Minibinder design against a TfoX/Sxy family protein

The target is a TfoX/Sxy family protein from a Myxococcales bacterium.

Target sequence: MAYDEKLAARIRKLLSASQLLGAQQVEEKRVMGKLAFMVNGSMCCSVSEDSLLIRVHPEEREALLSQPHVSAMQMGKRTMRGFVRIAPPAYRSVAALRQWLERGINAGAK

Starting binder: EPSFEEQLDEYEAEPVEEMIMALMWFAEKYGAESRKAREALRIFRRYARRGDKERFYRELERL

Backbone model:
């Protein structure tokens, strides 16, 4: 399995039940074994096997990186400044996961 | 002569950042010199300047 299916189910449930700002059109796209959640045409998050990628406003990035279990999205020599990677302790609770998803949706909105 | 990453330097990050991320995942999995990575890059070039993320992801899934 290339992505955490239990986490994907948690996200799917929150996005369908939530009145989060801008969560009106949700699509799932499989990309290289990861599952991306596209909200209103923008990737708000992507689920991998052991972590969750969350879209963020680049100006928030440094503050978020100071939190435990939040790390830069580094791919080779490139840093994806519009995203952070979070480990399971950061989204263990329903409330924590919902807050991260809201951030990702808001960062993708214009 | 340009490397896989160098071929991406001309693109603005915000409009295509998630598409670039998908390409980088291809390069990590298959190697930047692989046939799959080269095909993914061709697909990216086809849709990046138009911002057609939907067709990009659809074609990428077929690889």
């Amino acid at each position: 399995m290339a992505y955490d299916e239990k986490l994907a189910a948690r996200i799917r449930k929150l996005l369908s039940a939530s009145q989060l700002l801008g969560a009106q059109q949700v699509e799932e796209k499989r990309v290289m074994g990861k599952l991306a959640f596209m909200v209103n045409g923008s990737m708000c998050c992507s689920v991998s096997e052991d972590s969750l990628l969350i879209r963020v406003h680049p100006e928030e990035r440094e503050a978020l990186l100071s939190q435990p279990h939040v790390s830069a999205m580094q791919m080779g020599k490139r840093t994806m400044r519009g995203f952070v990677r979070i480990a399971p302790p950061a989204y263990r609770s329903v409330a924590a996961l919902r807050q991260w998803l809201e951030r990702g949706i808001n960062a993708g909105a214009k | 002569e340009p490397s896989f990453e160098e071929q991406l330097d001309e693109y603005e990050a915000e409009p295509v950042e998630e598409m670039i991320m998908a390409l980088m995942w291809f390069a990590e999995k298959y190697g930047a010199e692989s046939r799959k990575a080269r095909e993914a890059l061709r697909i990216f070039r086809r849709y990046a300047r138009r911002g057609d993320k939907e067709r990009f992801y659809r074609e990428l899934e077929r690889l």

Every structure and binding outcome described here is a computational prediction, not a measurement.

1. Y30V, in the binder's second helix, is predicted to be damaging relative to the starting design. Neither sequence settles into a reliable pose, so contacts cannot explain the difference. The starting design remains the running best.

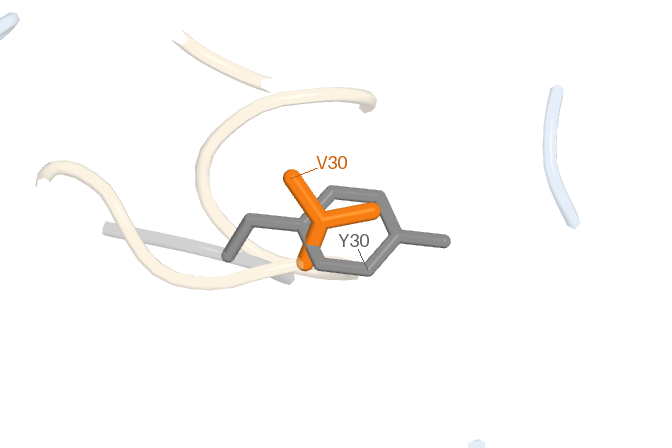
Y30V, with the old binder overlaid on the new pose and no target residue near enough to draw; close-ups show old side chains gray, new ones orange and target residues blue. Dashes in these pictures mark polar contacts in a single prediction; the description keeps to bonds found in a majority of the models.

2. E18L with E54D leaves predicted affinity about unchanged. L18, in helix 2, rests against target K29 and V31, while D54, in helix 4, finds no lasting partner. A pose emerges without a gain, and neither substitution is kept.

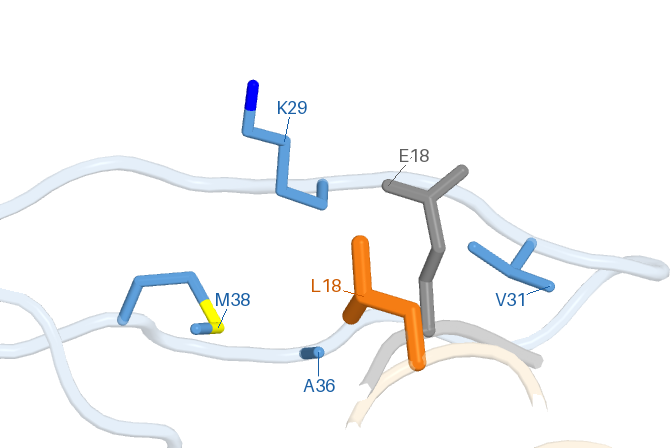
E18L near target K29, V31, A36 and M38, with the old binder overlaid on the new pose.

3. Y11F, M21V and E61M together are predicted to stabilize the complex. In helix 1, F11 makes a backbone hydrogen bond to target R78. V21 in helix 2 packs against target M80 and F83, and M61 in helix 4 against target V31. Nonpolar side chains plausibly suit these greasy surfaces, though their individual effects are unresolved. This variant becomes the running best.

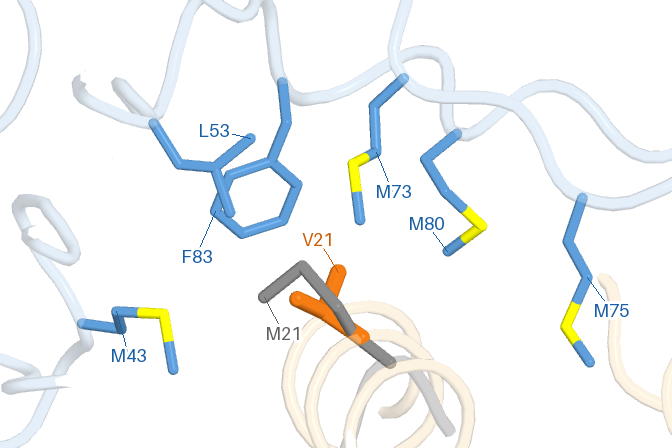
M21V among target L53, M73, M80 and F83.

4. With E5L and K29H, predicted affinity increases, and both are carried forward. Binder position 5, in helix 1, still touches target M75, now with a leucine that probably suits methionine better than a charged glutamate does. In helix 2, H29 keeps the lysine's contact with target M32 but leaves M1. Either substitution could account for the gain.

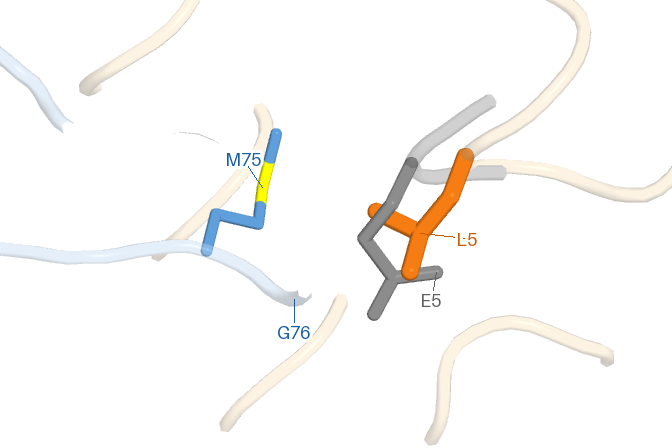
E5L beside target M75 and G76.

5. E18A, E54D and L60F are predicted to destabilize the complex severely, and no reliable pose remains. In the running best, E18 forms a salt bridge with target R55 and a hydrogen bond to the target's M43 backbone, both impossible for an alanine side chain. In helix 4, E54 pairs with target K29, and L60 only grazes target V31. Losing E18 is a plausible cause, but it is not isolated.

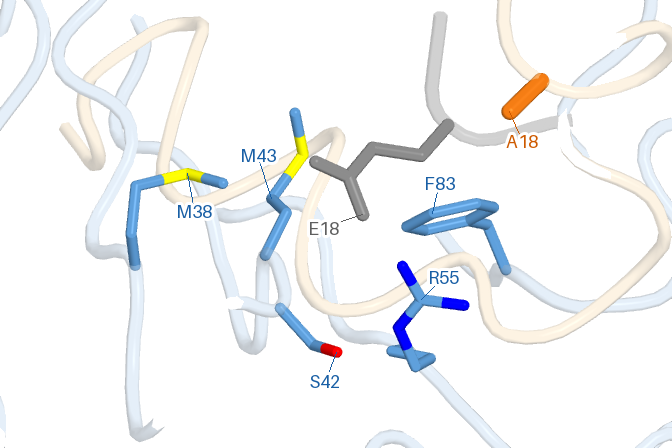
E18A near target M43, R55 and F83, with the variant overlaid on the earlier pose.

6. A13G with Y57W is predicted to be advantageous, giving a new running best. Position 13, in the binder's loop after helix 1, makes no steady contact before or after. In helix 4, W57 keeps the tyrosine's packing against target K29 and M38 and also reaches M43. The larger ring may cover this patch better, although glycine's flexibility could contribute.

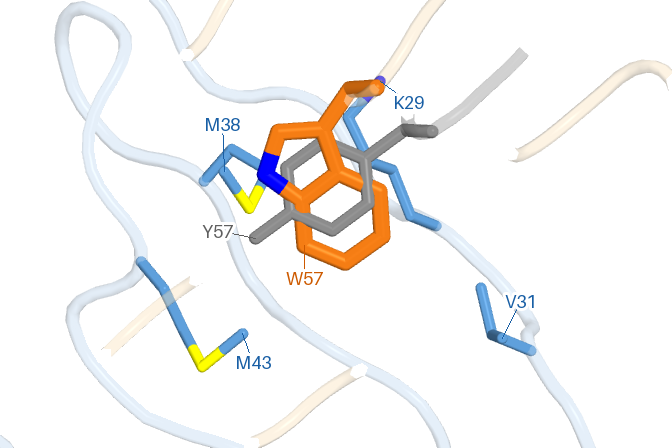
Y57W beside target K29, V31, M38 and M43.

7. Predicted affinity decreases with I20Y and W25S, both in helix 2. W25 spreads across target V31, M32, K34, A36, M43 and S46, whereas the small, polar serine only brushes part of that surface. Y20 retains the isoleucine's contacts with target M75 and M80 but loses R78. Removing the broad indole ring is the likelier cause, and the pair is dropped.

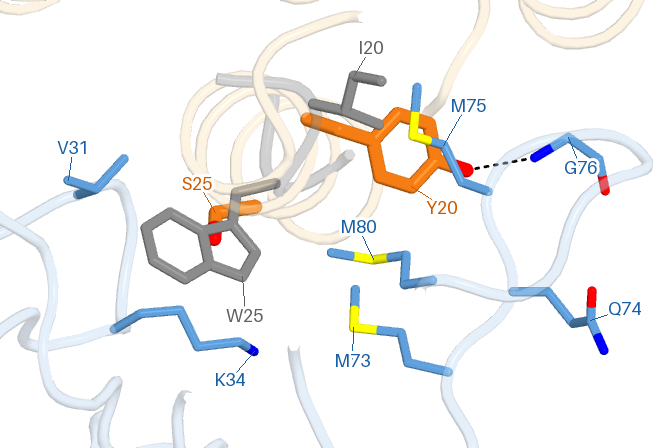
W25S and I20Y, with target V31, K34, M75 and M80.

8. F11Y, a return to the starting residue, is predicted to be highly damaging. The variant has no reliable pose, so F11 stays. Its backbone hydrogen bond to target R78 does not explain this, since tyrosine has the same backbone. The added hydroxyl may instead disturb the binder's own packing.

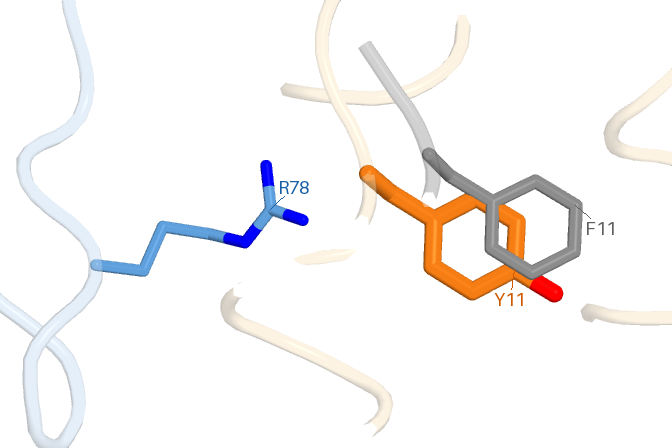
F11Y near target R78, with the variant overlaid on the earlier pose.

9. E12L is predicted to stabilize the complex and joins the running best. The loop glutamate has no steady partner, while leucine packs against target M80 and R81, probably burying nonpolar surface. Helix 1 also changes its hold on target R78: the backbone hydrogen bond passes from binder L8 and F11 to L5, and binder D9 adds packing and a salt bridge.

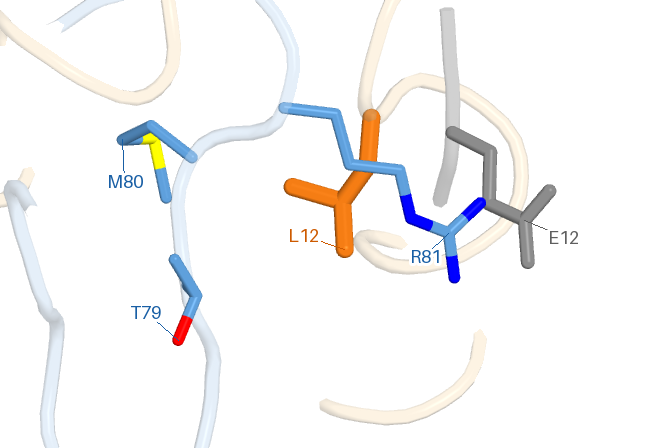
E12L beside target T79, M80 and R81.

10. For L5A with L12Y, predicted affinity decreases. A5 gives up the leucine's hold on target R78 and merely brushes M75. Y12 leaves target M80 and R81 and only skims R78, and binder D9 loses its salt bridge. Alanine may be too small and tyrosine too bulky, so both leucines stay.

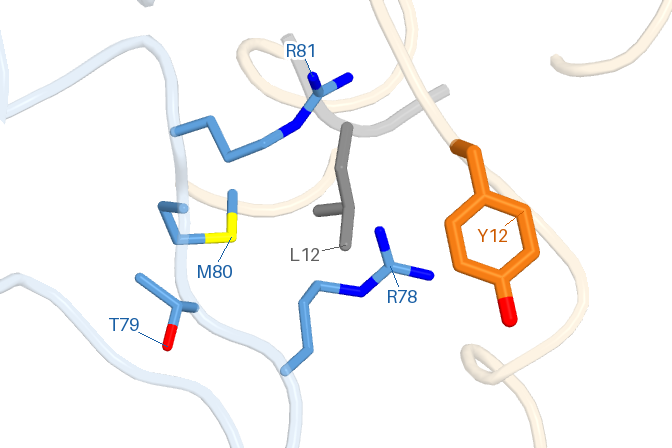
L12Y near target R78, M80 and R81.

11. L12I and E17D are predicted to destabilize the complex greatly and are discarded. I12 shifts from target M80 and R81 to M75 and R78. In helix 2, D17 still packs against target M80 and F83 and gains a salt bridge with R55, but loses the glutamate's hydrogen bonds to the target backbone at R81 and G82. Shape and reach appear to matter even when the chemistry is conserved.

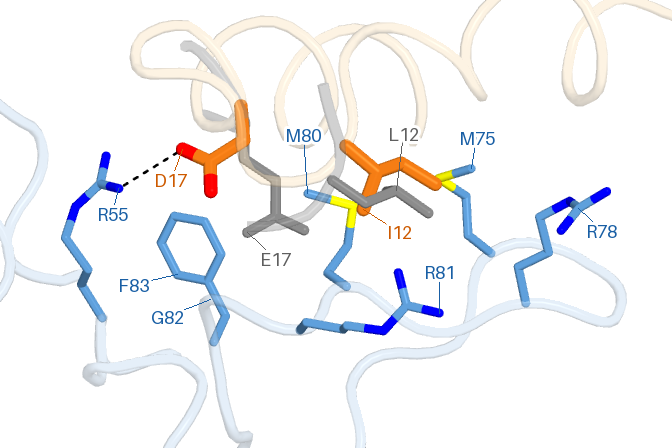
E17D and L12I, with target R55, R78, M80, R81 and G82.

12. The combination of E14D and Y30L is predicted to be very damaging and is not kept. In the loop, D14 loses the glutamate's faint contact with target R55. L30 hardly reaches target M32, against which the tyrosine packs, and binder L12 slips off target M80 and R81. Together with Y30V, this suggests a preference for an aromatic ring at position 30.

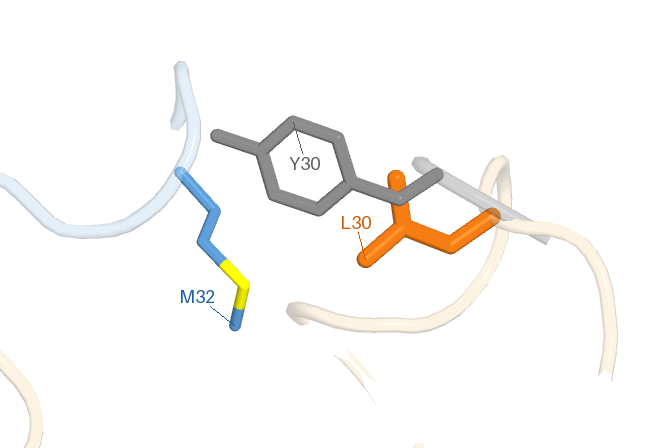
Y30L near target M32, with the old binder overlaid on the new pose.

13. E6R, L8A and L12M lower predicted affinity, leaving the running best unchanged. In helix 1, R6 loses the glutamate's slight contact with target R78, and A8 no longer reaches target M75. M12 lies against target R78 instead of M80 and R81. Thinner hydrophobic packing could explain the decline, though no single substitution can be blamed.

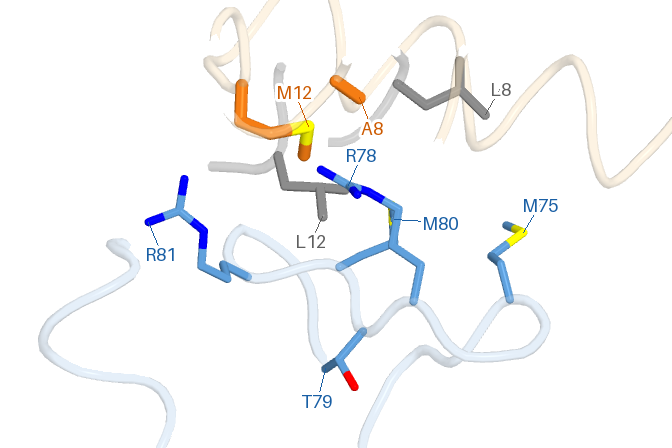
L12M and L8A, with target M75, R78, M80 and R81.

14. F26Y is predicted to be tolerated, with essentially no change, and is not adopted. This helix 2 ring still packs against target M32 and now also meets V31. The added hydroxyl appears to be accommodated without benefit.

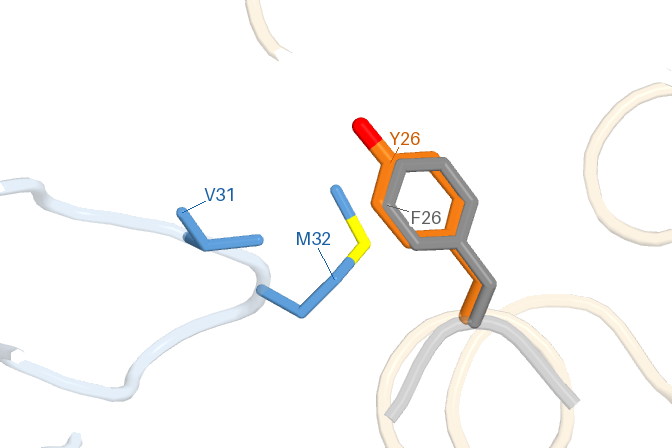
F26Y beside target V31 and M32.

15. With L5Y and E17D, predicted affinity decreases sharply, and both are set aside. Y5 lies against target M75 and G76, abandoning R78. D17 again pairs with target R55 while losing the backbone hydrogen bonds to R81 and G82, and this time its M80 contact too. Binder L12 also leaves target M80 and R81, suggesting that the hold on this whole loop loosens.

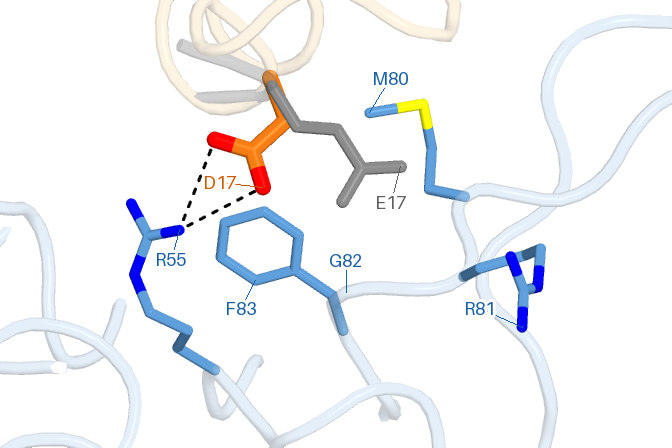
E17D among target R55, M80, R81, G82 and F83.

16. G13E with E17D is predicted to destabilize the complex, so the running best stands. G13 lightly touches target P58, R81 and G82, whereas E13 only grazes R78. Here D17 keeps the hydrogen bonds to the target backbone and pairs with target R78, while binder D9 moves from R78 to K77. Lost backbone bonds therefore cannot explain every decline involving E17D, although their survival may soften this one.

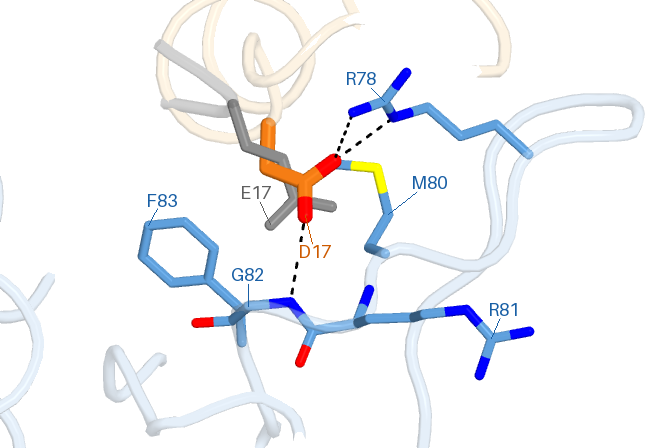
E17D among target R78, M80, R81, G82 and F83.

17. G13Y, E18L and M61Y are predicted to be strongly damaging and are not carried forward. The binder adopts a different pose. Y13 has no steady partner, and Y61 meets target M32 in place of V31. L18 trades the glutamate's bonds to target R55 and M43 for packing against K29 and V31. The same placement appears in variant 2, where there is no established pose to lose, suggesting that E18 helps orient the binder.

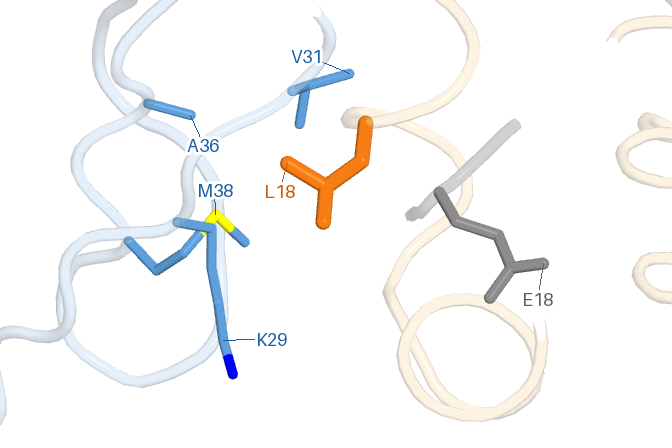
E18L near target K29, V31, A36 and M38, with the old binder overlaid on the new pose.

The best design overall is variant 9, which carries E5L, Y11F, E12L, A13G, M21V, K29H, Y57W and E61M. It has a confidently modelled interface and is predicted to bind far better than the starting design.

Final binder: EPSFLEQLDEFLGEPVEEMIVALMWFAEHYGAESRKAREALRIFRRYARRGDKERFWRELMRL

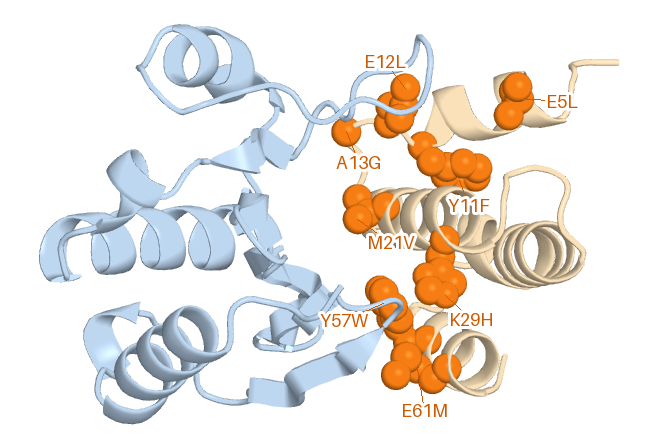
The final complex, with the target pale blue, the binder pale orange and side chains that differ from the start as orange spheres.

The predictions favor nonpolar side chains over this target's methionine-rich surface. On one side, binder L8, I20, V21 and M24 cover target M73, M75, M80 and F83 between them, and L12, whose benefit is seen in isolation, packs against M80 and R81. On the other, large rings suit the surface: binder W25 spans target V31, M32 and M43, F26, H29 and Y30 gather around M32, and W57 covers K29, M38 and M43, with binder M61 against V31.

The favored polar contacts come from acidic residues. Binder E17 reaches the target backbone at R81 and G82, E18 engages target R55 and the M43 backbone, and D9 pairs with target R78 alongside binder L5.

Within the binder, the predictions argue against tyrosine at position 11 and valine at 30, although position 26 accepts either phenylalanine or tyrosine. With less certainty, because these changes come in combinations, they also disfavor replacing L5, L12 or G13, shrinking L8 or W25, shortening E17 and removing the charge of E18.